# Shaping a minibinder against the UPF0102 protein J421_3528

The target was the UPF0102 protein J421_3528 from Gemmatimonadota.

Target sequence: MTDVRQGTGALGERVAARWLLRHGWTIVAHRFRSGHRDLDLVARRGADVAFVEVKARRGLGFGDPVEAVGWRKRRELVRSAWVWIDRCGRPGEAYRFDVIGVLLTRSGARIRHVEHAFDVPARC

Starting binder sequence: MKDKELSFGFFEEKDDPAYKFFKAARKLLELLKNGADPKEIKKAYKEYKKRKKELKKSDPEAIDLVIEIAIAALKQ

Predicted complex (target, then binder):
């Protein structure tokens, strides 16, 4: 299904998921379809739920994973997050967006996890 | 945004079974790609099998992921 230029993203998402698992998270959704922009990963750790955007690059083209997610993309992601929360959320959970940068190199993969990259604003 | 930002390599620990398997897989794939001497390929394949077995004990779901990372590493 995924063409060659899309394979880096899929691999990056699998790398990010394993990294989250190693740090105590449970992956509760991958490529969650809301009717809006898909959520790459949804992870839960205790009462914390992180909506995780994954940015994957090959060695020479390393972009800054802390680079701002544009307001239009944030808006779509927040809409998707609320769809997930309505279906799957639990009382008392705290919600946030994280970004995980994955750089694929000859020596493996380097990971940069930006916690609380932006908030999930209250609905209204 | 919080300032509590951590930077980790997926394979930063040298004794990590996944890292050992990654190195063995990358070496084997490189030798196969280059048409290396069969004796070298046989030795690398033996190491690959050893490290695969070790990783399978602790993290069997990582096997295919590590192979894909090794393939990606050779495309750099």
């Amino acid at each position: 299904m995924t063409d060659v230029r899309q394979g880096t993203g899929a691999l990056g998402e699998r790398v990010a998921a394993r990294w989250l698992l190693r740090h105590g998270w449970t992956i509760v959704a991958h490529r969650f379809r809301s009717g809006h922009r898909d959520l790459d990963l949804v992870a839960r750790r205790g009462a914390d739920v992180a909506f995780v955007e994954v940015k994957a690059r090959r060695g020479l083209g390393f972009g800054d994973p802390v680079e701002a997610v544009g307001w239009r993309k944030r808006r779509e992601l927040v809409r998707s997050a609320w769809v997930w929360i309505d279906r799957c959320g639990r009382p008392g959970e705290a919600y946030r967006f994280d970004v995980i940068g994955v750089l694929l190199t000859r020596s493996g993969a380097r990971i940069r996890h930006v916690e609380h990259a932006f908030d999930v604003p209250a609905r209204c | 945004m919080k300032d509590k930002e951590l930077s980790f390599g997926f394979f930063e620990e040298k004794d990590d079974p996944a890292y050992k398997f990654f190195k063995a897989a990358r070496k084997l794939l490189e030798l196969l790609k280059n048409g290396a001497d069969p004796k070298e390929i046989k030795k690398a394949y033996k190491e690959y099998k050893k490290r695969k077995k070790e990783l399978k004990k602790s993290d069997p779901e990582a096997i295919d992921l590590v192979i894909e990372i090794a393939i990606a590493a050779l495309k750099q």

All structures and binding outcomes here were predicted by computation, and none was measured in an experiment.

## The binder's fourth helix and the target's Arg14 and Arg18

The first candidate carried D64E, in the binder's fourth helix, and predicted binding was essentially unchanged. Asp64 had only brushed the target's Arg14, and the longer glutamate merely grazed that residue and the target's Met1. The replacement was not kept.

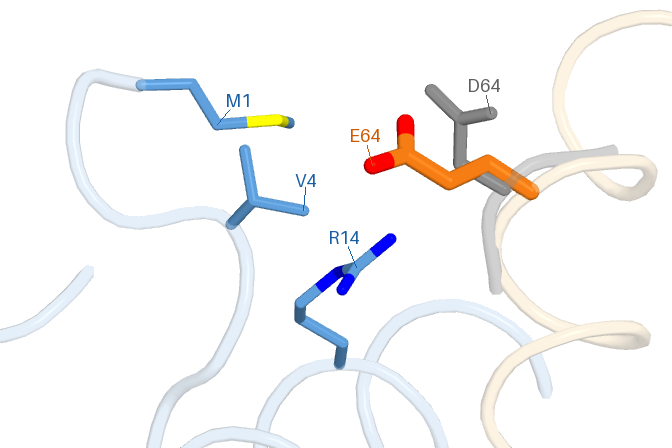
D64E beside target Met1, Val4 and Arg14, with the old side chain in gray, the new one in orange and target residues in blue. Here and below, any dashes link polar atoms that lie close in one sampled model; the text follows the consensus of the predictions, so the two can differ.

E61D, in the same helix, was predicted to be harmless but brought no gain. Neither acid held a lasting contact with the target, so the starting sequence remained the best design so far.

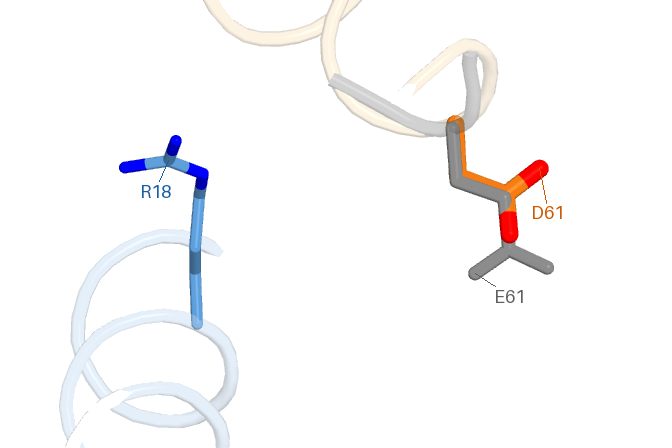
E61D, with target Arg18.

Pairing the loop replacement D16A with L65W in the fourth helix greatly reduced predicted binding. The binder's Asp16 had formed a salt bridge with target Arg22, while its Leu65 had rested against target Arg14, Val15 and Arg18. The altered binder could not be placed reliably and was discarded. Losing the charge pair or crowding the site with a bulky tryptophan could each have been responsible.

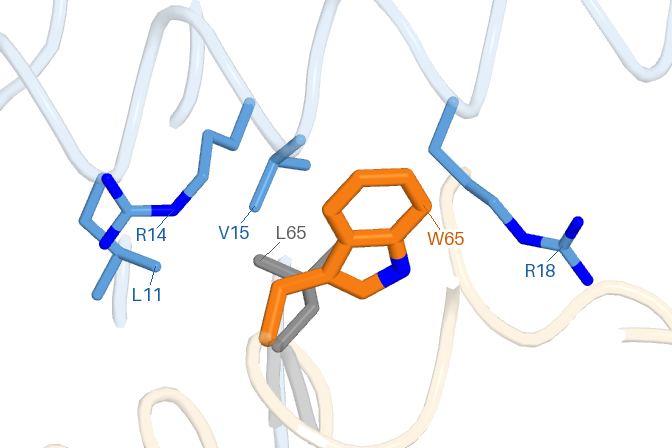
L65W among target Leu11, Arg14, Val15 and Arg18.

## The binder's N-terminal region and the target's strand around Ile111

With S7F, in the loop after the first helix, the modelled interaction got stronger. Ser7 had scarcely reached the target's Arg110 and Ile111, whereas phenylalanine lay against both, as well as target Pro65, Leu103 and Arg112. A broad ring can cover nonpolar side chains and the hydrocarbon stems of arginines, which probably outweighed the loss of packing between binder Phe11 and target Gly108. This candidate became the best design so far.

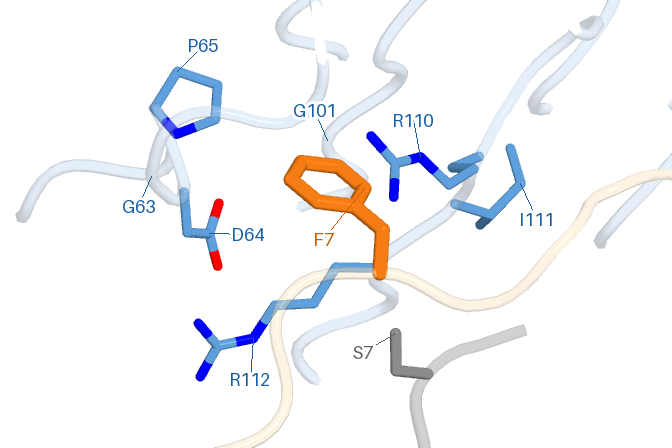
S7F near target Pro65, Arg110, Ile111 and Arg112, with the old binder laid onto the new pose.

The next candidate added K2P and L6R in the first helix and A62F in the fourth, and it was superior by the score. Binder position 2 had no stable contact before or after, and position 6 went from skimming target Arg112 to skimming both it and Ile111. The clearest change was at position 62, where phenylalanine settled against target Arg18, which alanine had hardly reached. Aromatic rings pair well with arginine, although no candidate isolated this replacement. All three were carried forward.

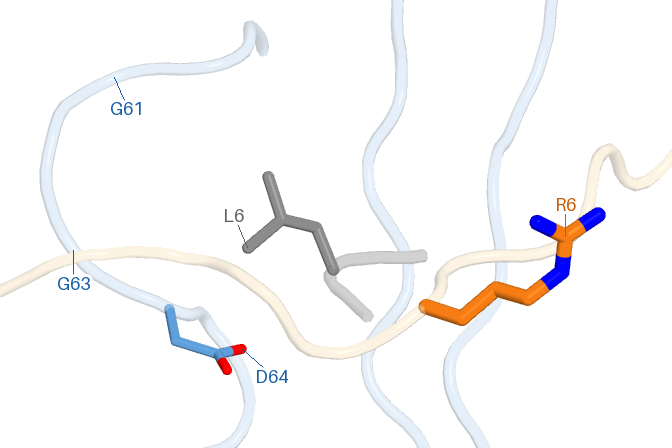
L6R, with target Gly61, Gly63 and Asp64.

D3E, in the first helix, left the score about level. Glutamate just reached target Arg112, where aspartate had made no steady contact, while binder Phe7 lost its packing against target Leu103. Asp3 was retained.

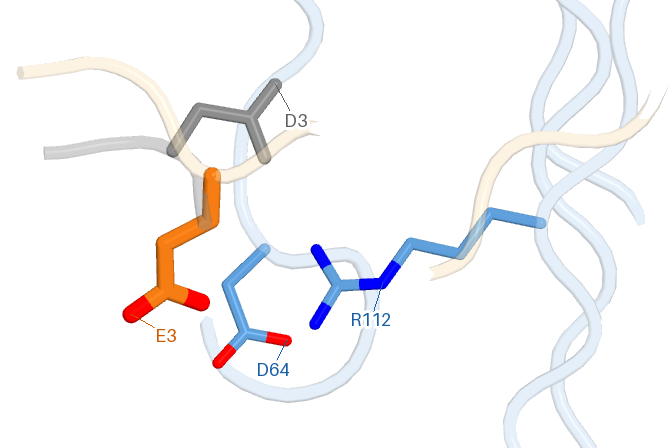
D3E near target Asp64 and Arg112.

## The target's helix around Val15 and loop around Gly108

Combining E12V in the loop, F22D in the second helix and L65V in the fourth made the modelled interaction far weaker. The binder's Glu12 had formed a salt bridge with target Arg22, its Phe22 had covered target Ser107 and Gly108, and its Leu65 had lain on the helix around target Val15. No dependable pose emerged, and the candidate was dropped. A lost charge pair, an acid in place of a ring and a shorter nonpolar side chain were all plausible causes.

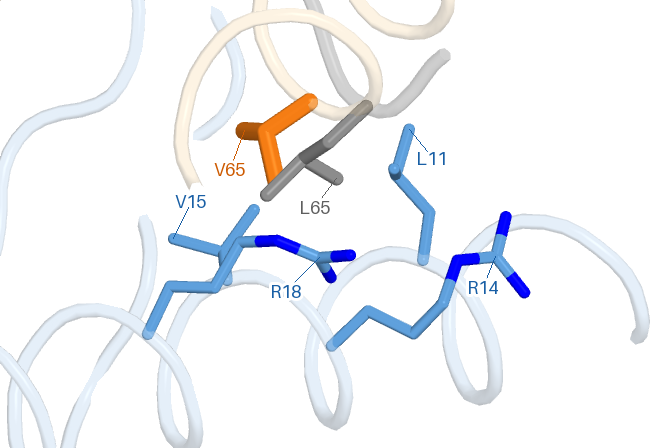
L65V beside target Leu11, Arg14, Val15 and Arg18.

F10L, L65N and E68N together were predicted to be very harmful. From the binder's loop, Phe10 had nestled among target Val15, Arg18, Ala109 and Ile111, with its backbone hydrogen-bonded to target Arg22 and Ala109. The binder's Leu65 had shared part of that patch, and its Glu68 had paired with target Arg14. The new complex was too uncertain to read, but less nonpolar surface and a missing charge may both have mattered. None of these replacements was kept.

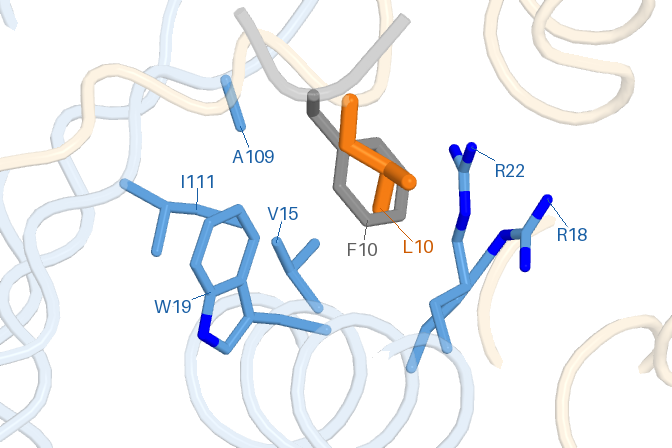
F10L among target Val15, Arg18, Trp19, Arg22, Ala109 and Ile111.

Predicted binding was about the same after A72V, in the fourth helix. Alanine had only grazed target Leu11, while valine fitted against target Leu11, Arg58 and Leu104. The contacts did not explain why this extra packing brought no benefit, and Ala72 stayed.

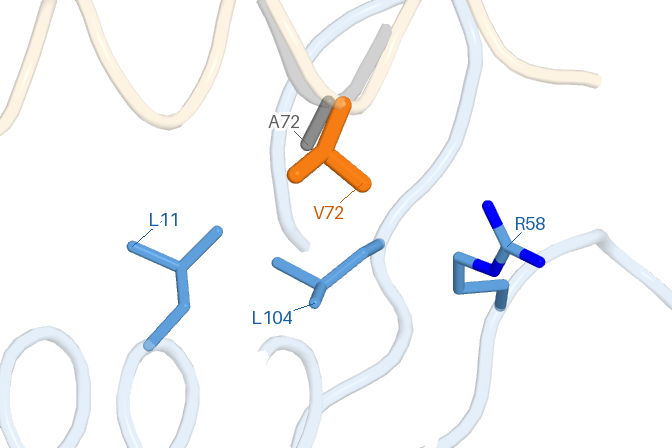
A72V, with target Leu11, Arg58 and Leu104.

A candidate bearing E5Q, F22E and Q76D was far inferior by the score. In the binder, Glu5 of the first helix had leaned on target Arg112, Phe22 on target Ser107 and Gly108, and the terminal Gln76 on target Arg58 and Arg106. Afterwards no trustworthy arrangement was found, and the candidate was set aside. An acid may be a poor substitute for a ring lying across an uncharged stretch of loop, but again position 22 had not been changed alone.

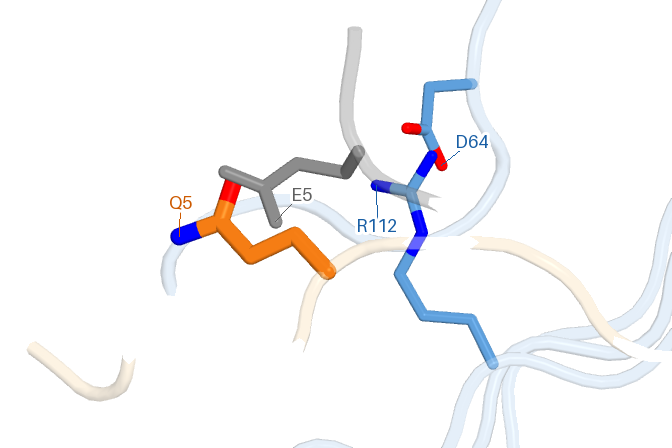
E5Q near target Asp64 and Arg112.

## The target's arginines and the packing between them

D64E and E68D, both in the fourth helix, improved predicted binding. Binder position 64 still only brushed target Arg14, and Asp68 preserved the salt bridge that Glu68 had made with that arginine, so the contacts offered no clear reason. D64E alone had been neutral in the starting design. Perhaps lengthening one acid while shortening the other arranged them better around the positive charge. Both replacements entered the best design so far.

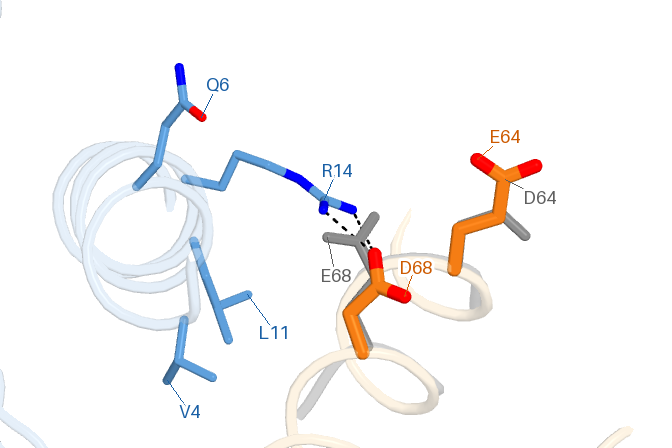
E68D and D64E, with target Val4, Gln6, Leu11 and Arg14.

When K4G in the first helix was joined to F22M in the second, the modelled interaction got much weaker. Glycine gave up a marginal contact with target Arg110, and methionine held on to target Ser107 but not Gly108. Elsewhere, binder Arg26 sat close to the like charge of target Arg106, and binder Gln76 lost both its hydrogen bond to the backbone of target Gly59 and its packing against target Thr105. A flexible methionine may have supported the target's loop less well than a flat ring, though glycine can also loosen a helix. The pair was rejected.

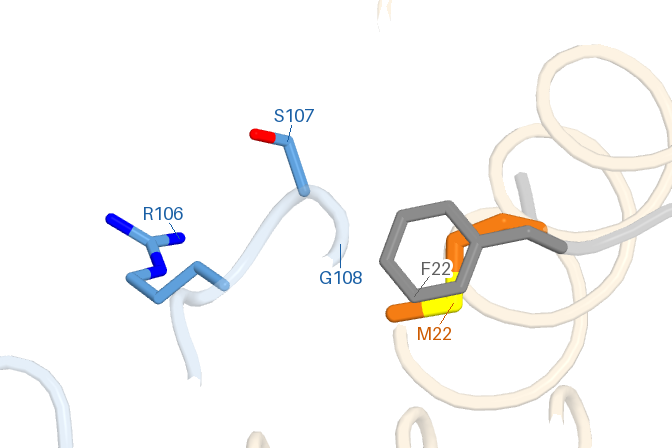
F22M beside target Arg106, Ser107 and Gly108.

Three replacements in the fourth helix, D68E, L74A and K75E, were predicted to be neutral as a group. Glu68 maintained the salt bridge to target Arg14, Ala74 lost a faint contact with target Arg106, and Glu75 formed a salt bridge with target Arg58, against which lysine had simply rested. Binder Arg26 again lay near target Arg106. Gains and losses may have cancelled, and the best design so far stood.

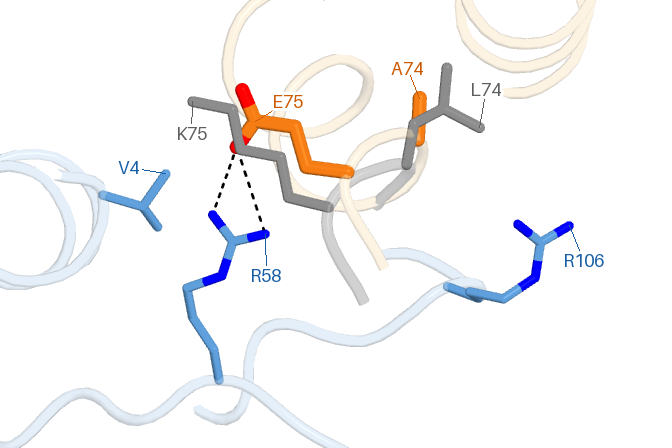
K75E and L74A, with target Val4, Arg58 and Arg106.

Predicted binding was sharply reduced by F10K, F62P and E64D. Lys10 made no stable contact, whereas Phe10 had packed against target Val15, Arg18, Trp19, Ala109 and Ile111 and anchored the loop through backbone hydrogen bonds. Nearby, binder Phe7 left target Pro65 and Arg112, and binder Phe8 lost its backbone hydrogen bond to target Ile111 while gaining contact with target Ala109. Binder Pro62 still met target Arg18, and position 64 remained peripheral. The pattern suggested that a charged residue was unsuited to the largely nonpolar site of Phe10, although proline may also have strained the fourth helix. The candidate was not carried forward.

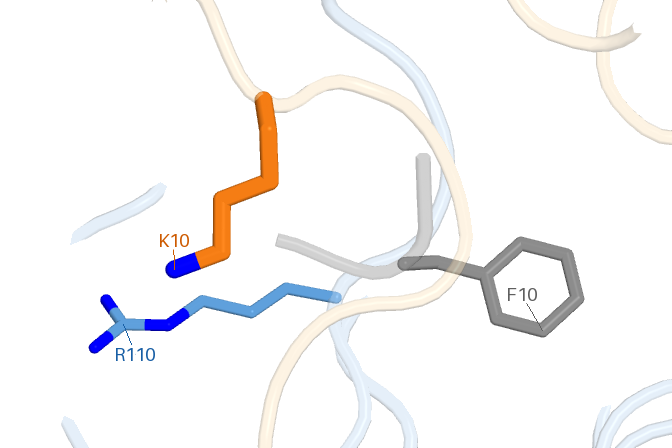
F10K and target Arg110, with the old binder superimposed on the new pose.

## The binder's ends and its long loop

D3E was tried again, now on the updated design, and made no appreciable difference to the score. Neither acid engaged the target steadily, although binder Phe11 regained its packing against target Gly108. The replacement was left out.

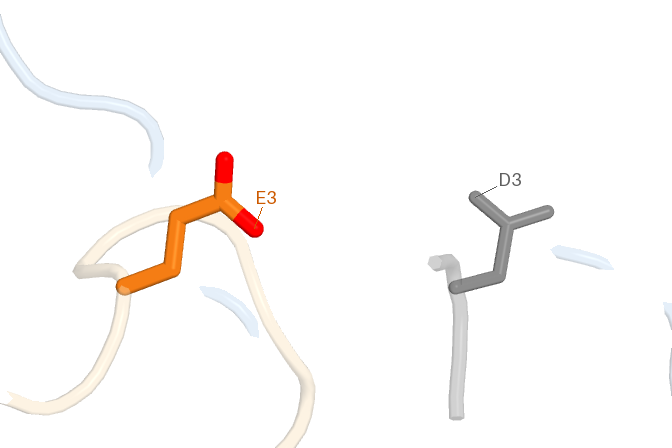
D3E, with the old binder laid onto the new pose and no target residue near enough to draw.

The loop replacement K14A was predicted to be harmless. Neither lysine nor alanine had a regular partner on the target, so this side chain probably contributed little. Binder Arg26 came close to target Arg106 without evident cost, and Lys14 was retained.

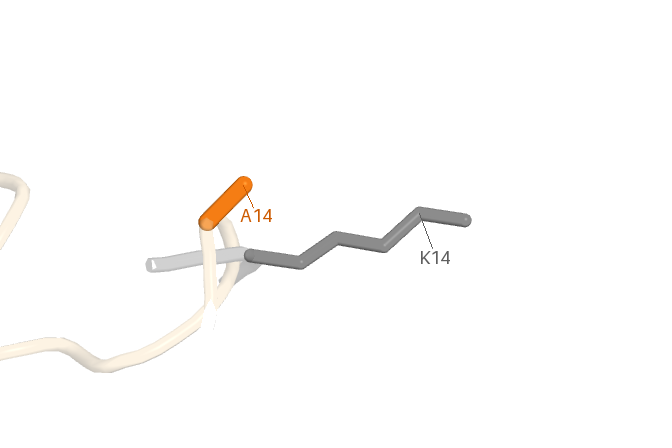
K14A, with no target residue close enough to show.

With D3E and K4G together, predicted binding was effectively unchanged, and neither was adopted. Binder position 3 stayed free of steady contacts, and position 4 lost its light touch on target Arg110. Binder Phe11 met target Gly108, and binder Arg26 approached target Arg106. Because glycine was tolerated here, F22M became the likelier cause of the large loss seen when it accompanied K4G.

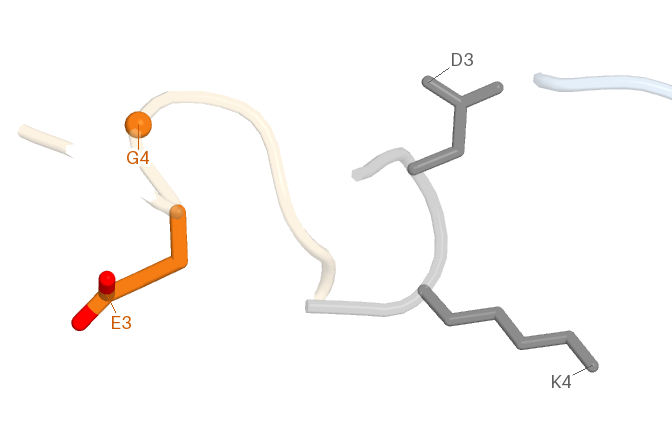
K4G and D3E, with the old binder superimposed on the new pose and no target residue within drawing range.

A candidate with F11Y in the loop, Y19L in the second helix and Q76Y at the C-terminus was markedly inferior by the score. Binder position 11 traded a glancing contact with target Gly108 for one with target Arg22, and position 19 lost its slight contact with target Ser107. Tyr76 lay against target Arg106, abandoning glutamine's packing with target Arg58 and Thr105 and its hydrogen bond to the backbone of target Gly59. Binder Ile69 gained contact with target Ala109, but binder Phe10 lost target Ile111. The losses at positions 76 and 10 could have explained the result, though no single replacement could be blamed. None was kept.

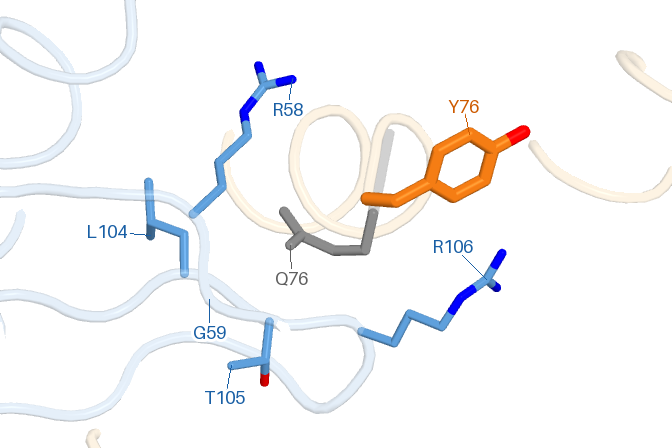
Q76Y among target Arg58, Gly59, Leu104, Thr105 and Arg106.

## The whole interface

The best design overall carried K2P, L6R, S7F, A62F, D64E and E68D. It was far superior to the start by the score, and its interface was predicted with confidence.

Final binder sequence: MPDKERFFGFFEEKDDPAYKFFKAARKLLELLKNGADPKEIKKAYKEYKKRKKELKKSDPEFIELVIDIAIAALKQ

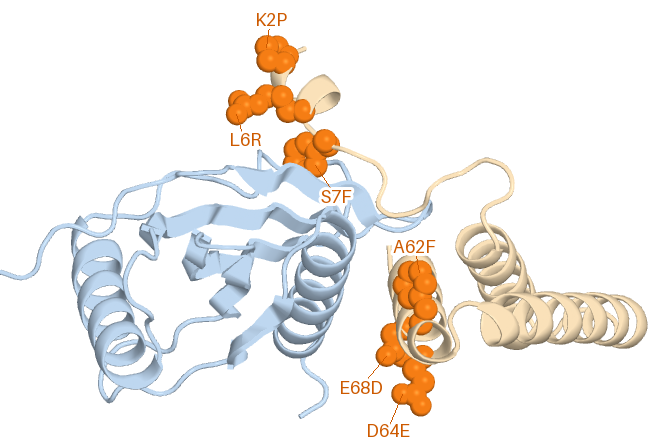
The final complex, with the target in pale blue, the binder in pale orange and side chains that differ from the start as orange spheres.

The predictions favored an aromatic binder loop laid along the target's strand. The binder's Phe7, the only replacement shown to help by itself, covered target Pro65 and Arg110 through Arg112. Its Phe8 and Phe10 packed against target Trp19 and made backbone hydrogen bonds to target Ile111 and Ala109, respectively, with Phe10 also reaching target Val15 and Arg18.

In the binder's fourth helix, the favored design placed nonpolar Leu65 and Ile69 on target Val15, a ring at position 62 against target Arg18, and an acid at position 68 opposite target Arg14. Binder Asp59 and Glu30 supplied further acids for target Arg18 and Arg106, respectively. The binder's Phe22 lay across target Ser107 and Gly108, and its Gln76 offered an amide to the backbone of target Gly59.

The predictions argued against charged or smaller side chains at binder positions 10 and 22, and against exchanging Leu65 or Gln76, with the caution that each of those losses came from a candidate with several replacements. They gave little reason to adjust binder positions 3, 14 or 61, where the side chains tried found no firm partner on the target.